# Designing a nanobody against a Tsukamurella DUF304 protein

Target, a DUF304 domain-containing protein from Tsukamurella: MSDLSWPAARIVGRTAIRGYLELGDSHLRFRPAGLAAKMQGAPFAVQLRHLAGAGVVETTGLLRRGKHRLCVTLGDASEQVFDVSRPDEVAAAIRERIPGGAA

Starting nanobody, numbered sequentially along the chain: QVQLQESGGGLVQAGGSLRLSCAASGITGDIAYMAWYRQTPGKQRERIAIILRSGYTYYVDSVKGRFTISRDDAKNTMYLQMNSLIPEDTAVYYCNLGVNKGTRLSEFWGRGTQVTVSS

Modelled complex:
Amino acid sequence: MSDLSWPAARIVGRTAIRGYLELGDSHLRFRPAGLAAKMQGAPFAVQLRHLAGAGVVETTGLLRRGKHRLCVTLGDASEQVFDVSRPDEVAAAIRERIPGGAA
Amino acid sequence: QVQLQESGGGLVQAGGSLRLSCAASGITGDIAYMAWYRQTPGKQRERIAIILRSGYTYYVDSVKGRFTISRDDAKNTMYLQMNSLIPEDTAVYYCNLGVNKGTRLSEFWGRGTQVTVSS
């Protein structure tokens, strides 16, 4: 399968770190833009086989522009949240590549 | 409709073993994960073990090395082998199932089975 990449922001507390979310055959990665973002501990990588799932979380804001965010849940119950365009389509792409779903 | 049937609970002396089973029927989608929770009175349910679609497993520290989750995909059944039981393992054990259906993930719960570990 070909790699997929989306402009994204990784949400860490109240901070949004811009970069790219990358989906390969075996990993989901976030690569921050610029060296300073990398030094702040913003990179993320996980093997797809360690994911429990991917979905969309909804914001409570009055404006709906890009407030639905991608949420990736790991087997250890931790969550990673990303601001990305069309988070439902990104979540579906991730779920499709989680191994063991060969039906 | 999805039904979960737990079995294998009961009374056991400390140091003993039990094997819990959870049989799932009526599933109309892909199983995303299967998990065991436990609950003592007055406390929140705690997820103690999960098996992912990939087959990877995760445990809380208090059961790691003593409990083993496994599944039989052909029967849609998961198991919890509980060894070296201690009185602190006394709880109601619930099976939990996540099922993908289209773009939605639905959760299902069993009724629970009591495990009592006497000293």

All structures and binding outcomes here are computed predictions, not measurements.

## CDR2 and its surroundings

Problem: The first mutant makes the replacements Ile50Met and Leu52Val in the starting design, our initial reference. Binder Ile50 grazes target Gly75, while binder Leu52 rests against target His50, Ala52 and Gly75. Is predicted binding diminished?

Solution: Yes, it is diminished, and neither replacement is kept. The mutant cannot be placed reliably on the target. Valine may be too short to fill leucine's space, though the methionine could also be responsible.

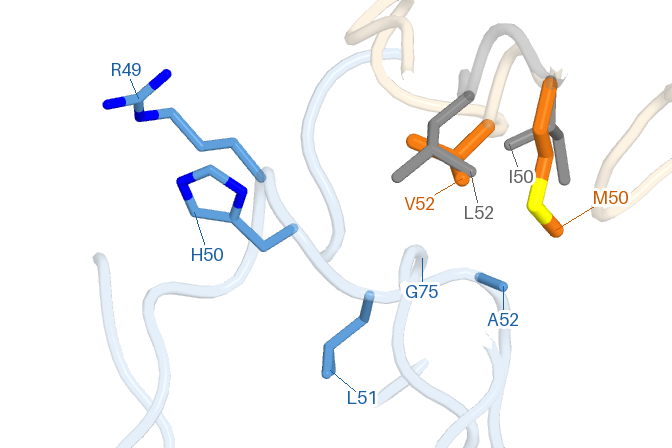
Leu52Val and Ile50Met near target His50, Ala52 and Gly75, with old side chains gray, new ones orange and target residues blue. Here and below, any dashes link polar atoms that lie close in one sampled model; the discussion ignores those that don't recur across predictions.

Problem: Leu52Lys changes the same leucine, and Tyr58Phe changes a tyrosine that hydrogen-bonds to target His50 and lies against target Gly75 and Asp76. Does the pair impair predicted binding?

Solution: Yes, severely, so the reference stays. No dependable complex emerges. Burying a charge and deleting a hydrogen-bonding hydroxyl are both plausible costs.

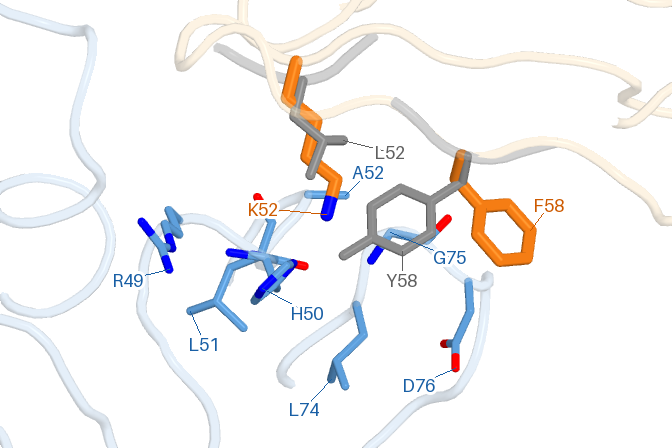
Leu52Lys and Tyr58Phe, overlaid on the reference pose, near target His50, Ala52, Gly75 and Asp76.

Problem: Asp30Ile alters a CDR1 residue with no lasting target contact, while Tyr58Gly removes the side chain that meets target His50, Gly75 and Asp76. Where does this mutant land relative to the reference?

Solution: Below it in predicted binding, and it is dropped. Its placement is uncertain, but losing the tyrosine seems the likelier cause, since glycine offers neither ring nor hydroxyl.

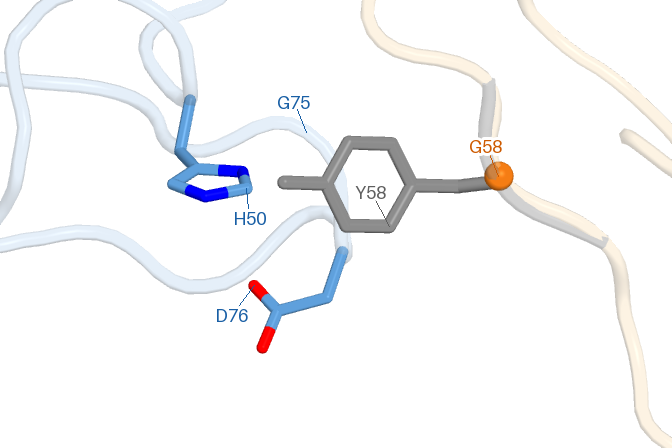
Tyr58Gly, overlaid on the reference pose, beside target His50, Gly75 and Asp76.

Problem: Binder Tyr56 leans on target Arg49 and His50, and binder Gly102 in CDR3 brushes target Arg95. With Tyr56Gln and Gly102Gln, is predicted binding increased, decreased or unchanged?

Solution: Essentially unchanged, so the reference stands. Binder Gln56 hydrogen-bonds to target Arg49 and still touches target His50. The backbone of binder Gln102 bonds to target Arg95, and binder Leu52 gains contact with target Leu51. These gains may simply offset the lost ring.

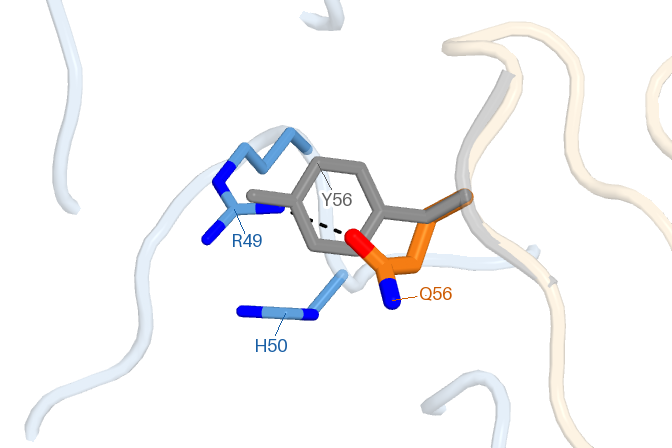
Tyr56Gln beside target Arg49 and His50.

Problem: Leu52His changes the leucine facing target His50, Ala52 and Gly75. Ser54Thr changes a serine that nestles against target Arg49 and Pro99, hydrogen-bonding to their backbones. Is predicted binding diminished?

Solution: Yes, greatly, and both are discarded. The model finds no convincing arrangement. Histidine may be too polar or wrongly shaped, and threonine's extra methyl may crowd a close approach to the target backbone.

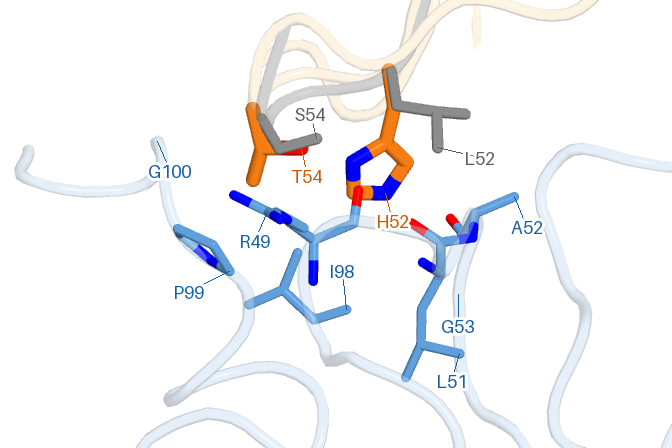
Leu52His and Ser54Thr, overlaid on the reference pose, near target Arg49, Ala52 and Pro99.

Problem: Binder Arg53 hydrogen-bonds to the backbone of target Arg95 and Ile98 and touches target Gly100. Does Arg53Tyr, together with Tyr56Thr beside target Arg49 and His50, impair predicted binding?

Solution: No, it is left about intact, and the reference remains. Binder Tyr53 lies along target Ile98, Pro99 and Gly100, and binder Thr56 bonds to the backbone of target Arg49. Binder Ser54 shifts its backbone bond from target Pro99 to Gly101, and binder Arg71 reaches target Ala103. The new contacts apparently compensate for those lost.

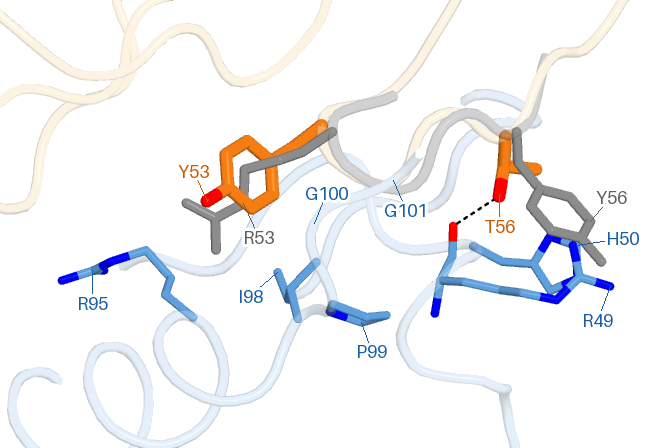
Arg53Tyr and Tyr56Thr near target Arg49, Ile98, Pro99 and Gly100.

Problem: Tyr56Asp replaces the ring against target Arg49 and His50, and Asn100Thr replaces a CDR3 residue that only skims target Arg95. Where does the mutant land relative to the reference?

Solution: Below it in predicted binding, so it is set aside. An acid might be expected to suit a nearby arginine, and without a trustworthy pose the contacts do not explain the loss.

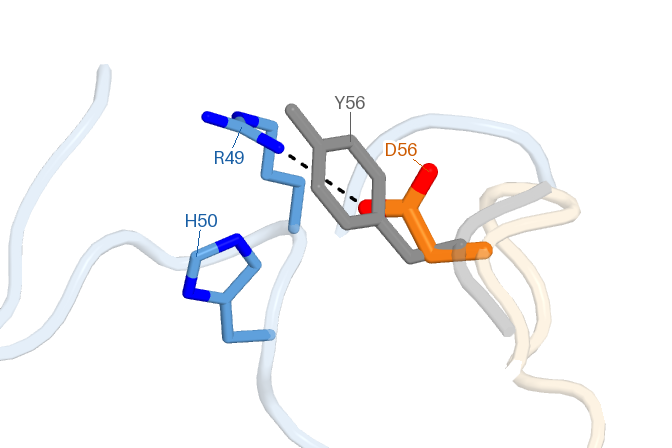
Tyr56Asp beside target Arg49 and His50.

Problem: Ser54Asn enlarges the serine bonded to target Arg49 and Pro99, and Val99Glu changes a CDR3 residue with no persistent target contact. Is predicted binding increased, decreased or unchanged?

Solution: Sharply decreased, and the reference holds. No clear binding mode appears. Asparagine may not fit the serine's space, or glutamate may disturb CDR3.

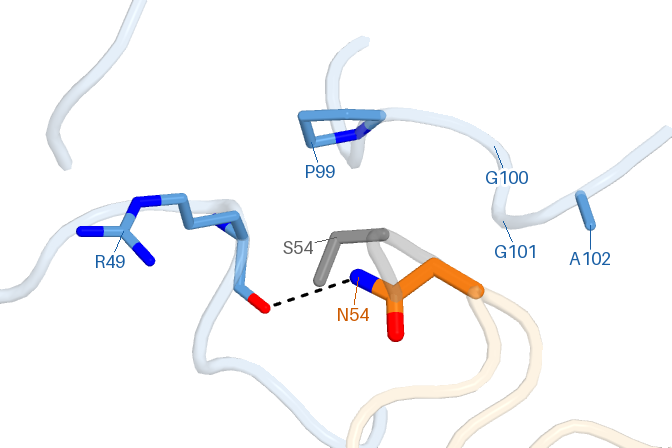
Ser54Asn near target Arg49, Pro99, Gly100 and Gly101.

Problem: Arg53Asn shortens the side chain reaching target Arg95, Ile98 and Gly100, and Tyr56Glu replaces the ring on target Arg49 and His50. Is predicted binding diminished?

Solution: Yes, it is diminished, and neither is retained. The geometry is unresolved, but asparagine may fall short of the target backbone. Both acids at binder position 56 have now accompanied losses, suggesting that negative charge is unwelcome there.

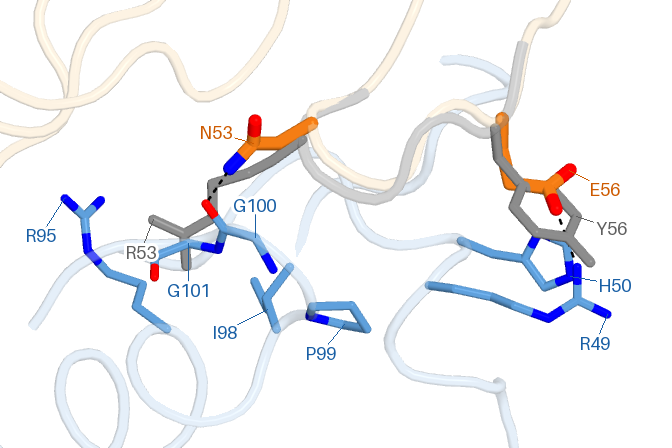
Arg53Asn and Tyr56Glu near target Arg49, His50, Arg95 and Ile98.

## CDR3 alongside CDR2

Problem: Binder Asn100 makes only glancing contact with target Arg95, and binder Ser106 has no regular partner on the target. Do Asn100Tyr and Ser106Val impair predicted binding?

Solution: No, they improve it, and this mutant becomes the reference. Binder Tyr100 settles against target Gly53, Ala54 and Arg95 and hydrogen-bonds to the backbone of that alanine. Small strand residues plausibly leave room for a broad ring. Binder Val106 makes no lasting contact, so tyrosine is the likelier contributor, though it is not tested alone.

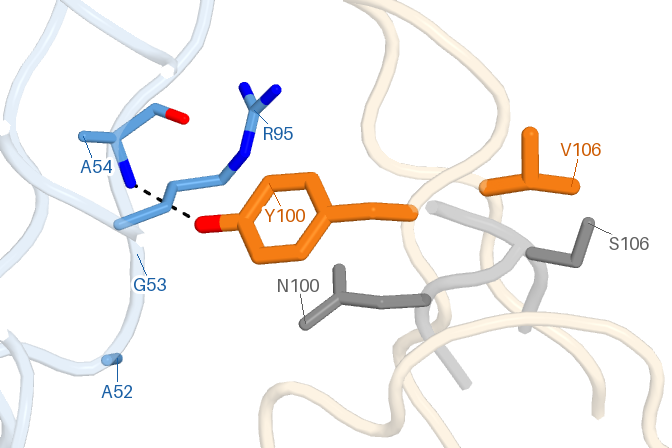
Asn100Tyr and Ser106Val with target Gly53, Ala54 and Arg95.

Problem: Tyr100Arg replaces that new ring on target Gly53, Ala54 and Arg95, while Ile50Asn changes the residue grazing target Gly75. Where does this mutant land relative to the reference?

Solution: Far below it in predicted binding, and it is dropped. No credible pose is found. The new arginine may be repelled by target Arg95, and asparagine may weaken the nonpolar support beneath CDR2.

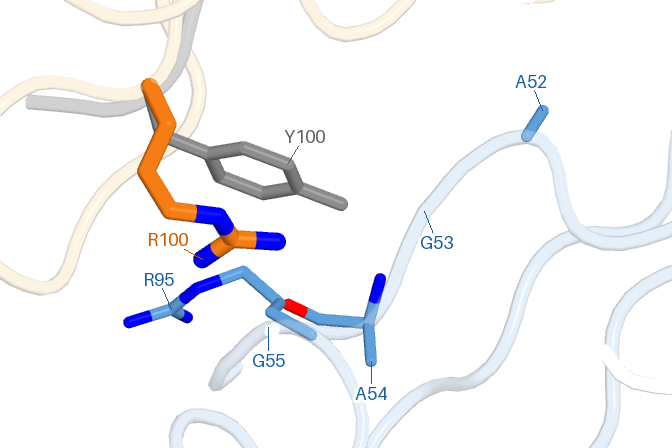
Tyr100Arg, overlaid on the reference pose, near target Gly53, Ala54 and Arg95.

Problem: Leu52Met and Tyr58Thr change the residues that together cover target His50, Ala52, Gly75 and Asp76. Is predicted binding increased, decreased or unchanged?

Solution: Greatly decreased, so the reference stays. The complex cannot be modelled with confidence. Threonine probably cannot reach target His50 as tyrosine does, and flexible methionine may fit less snugly than leucine.

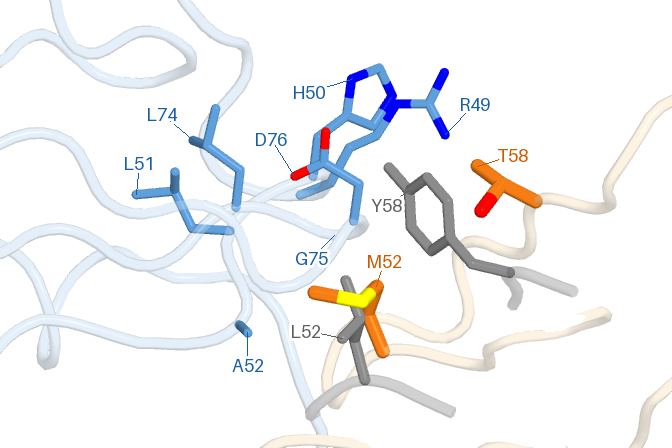
Leu52Met and Tyr58Thr near target His50, Ala52, Gly75 and Asp76.

Problem: Leu52Ile reshapes the side chain on target His50, Ala52 and Gly75. Thr103Ser trims a residue that touches target Val56 and Asp88 and pairs backbone to backbone with that valine. Is predicted binding diminished?

Solution: No, it is greatly enhanced, and both replacements enter the reference. Binder Ile52 keeps contact with target His50 and Ala52 but leaves Gly75. Binder Ser103 retains threonine's contacts and adds a hydrogen bond to the backbone of target Asp88, while binder Tyr100 extends onto target Gly55. Losing a methyl may seat CDR3 better, and isoleucine may fit CDR2's patch better, but their shares cannot be separated.

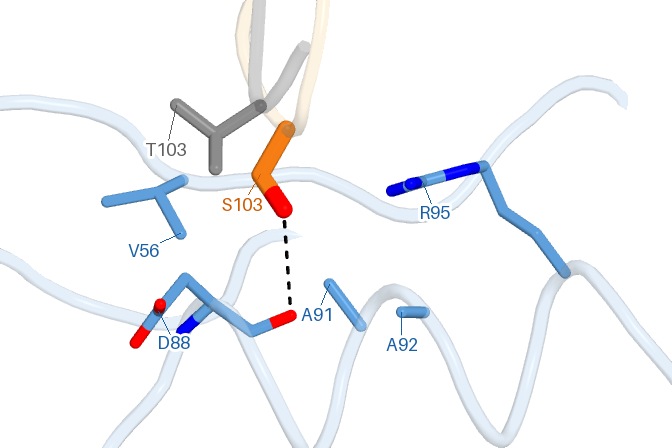
Thr103Ser near target Val56, Asp88 and Arg95.

## Across the binding loops

Problem: Binder Arg53 now touches target Ile98 and Gly100, bonding to the latter's backbone. Binder Tyr58 bonds to target His50 and rests on target Gly75. Do Arg53Phe and Tyr58His impair predicted binding?

Solution: Yes, severely, and neither is kept. The mutant has no reliable placement. Phenylalanine's side chain cannot hydrogen-bond, but a ring was tolerated earlier at binder position 53, so histidine's shorter reach may matter more.

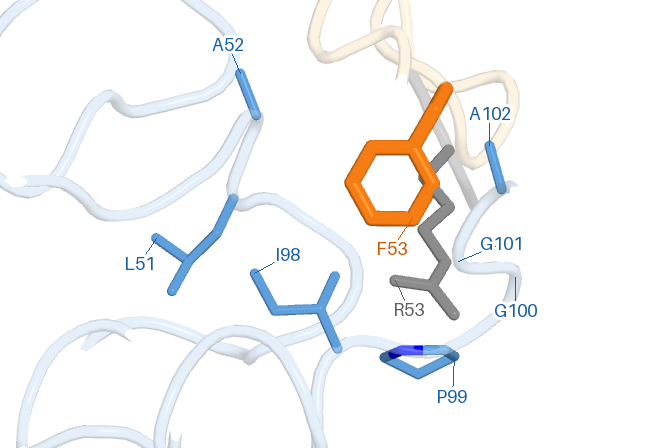
Arg53Phe near target Ile98, Pro99 and Gly100.

Problem: Ala32Leu enlarges a CDR1 residue that brushes target Ala52. Tyr100Phe alters the residue lying on target Gly53, Ala54, Gly55 and Arg95 and bonding to the backbone of target Ala54. Where does the mutant land relative to the reference?

Solution: Far below it in predicted binding, so it is discarded. With no settled pose to inspect, the missing hydroxyl and crowding by leucine are both possible causes.

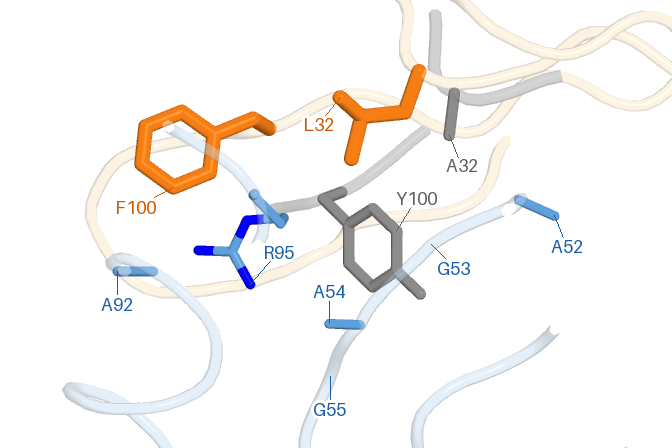
Tyr100Phe and Ala32Leu near target Ala52, Gly53, Ala54 and Arg95.

Problem: Ile52Thr changes the residue against target His50 and Ala52, and Arg53Tyr changes its neighbour on target Ile98 and Gly100. Is predicted binding increased, decreased or unchanged?

Solution: Strongly decreased, and the reference stands. The new contacts cannot be assigned. Since Arg53Tyr was tolerated in an earlier background, suspicion falls on the smaller, more polar threonine.

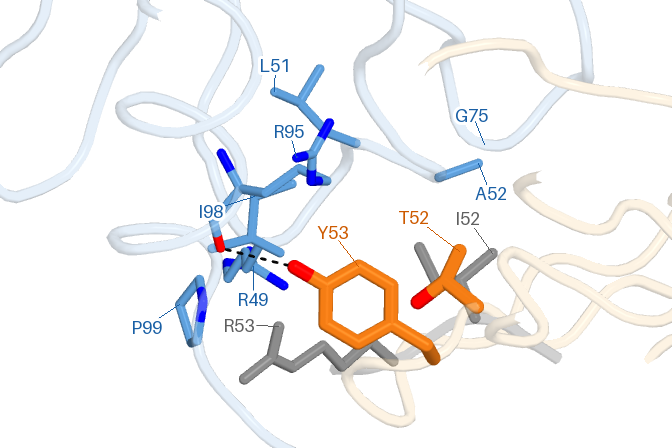
Arg53Tyr and Ile52Thr near target Leu51, Ala52, Ile98 and Pro99.

Problem: Binder Tyr56 now hydrogen-bonds to target Arg49 while leaning on it and target His50. The backbone of binder Gly102 bonds to target Arg95. Is predicted binding diminished by Tyr56Met and Gly102Tyr?

Solution: No, it is enhanced, and the mutant becomes the reference. Binder Met56 lies against target Arg49, while binder Tyr102 has no consistent target contact. Binder Ile52 gains target Leu51, and binder Arg104 takes over from Ser103 in packing against target Val56. The replaced positions lose contacts, so they do not directly explain the gain; the loops may settle differently.

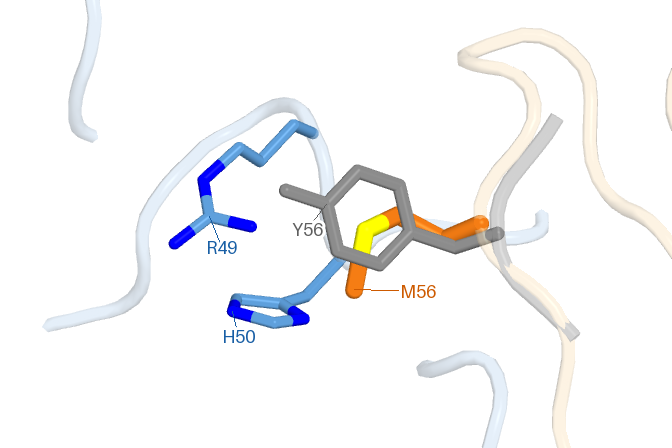
Tyr56Met beside target Arg49 and His50.

## The whole interface

The best design carries Leu52Ile, Tyr56Met, Asn100Tyr, Gly102Tyr, Thr103Ser and Ser106Val. It is predicted to bind far better than the start, through a confidently modelled interface.

Its sequence: QVQLQESGGGLVQAGGSLRLSCAASGITGDIAYMAWYRQTPGKQRERIAIIIRSGMTYYVDSVKGRFTISRDDAKNTMYLQMNSLIPEDTAVYYCNLGVYKYSRLVEFWGRGTQVTVSS

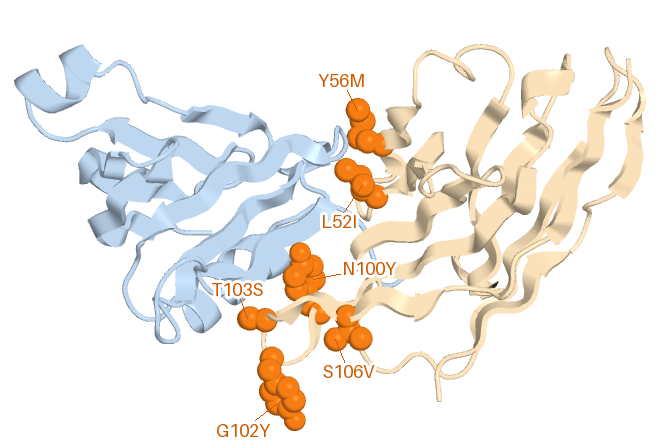
The final complex, with the target pale blue, the binder pale orange and side chains that differ from the start as orange spheres.

The predictions favor a binder that hydrogen-bonds extensively to this target's backbone. In CDR2, they favor isoleucine or leucine at position 52 against target His50 and Ala52, a small serine at 54 between target Arg49 and Pro99, and tyrosine at 58 bonding to target His50. Binder Arg53 reaches the backbone of target Arg95 and Gly100, and the binder's framework Arg47 reaches that of target Gly75. Binder position 56 accepts varied uncharged side chains.

In CDR3, they favor tyrosine at 100 across the target's Gly53 to Gly55 strand, and serine at 103 bonding to target Val56, Asp88 and Arg95. Binder Arg104 adds a salt bridge to target Glu58.

Because replacements came in pairs, the cautions are inferences. On the binder, the predictions argue against smaller, polar or unbranched residues at 52, larger ones at 54, acids at 56, and giving up the tyrosine at 58 or 100.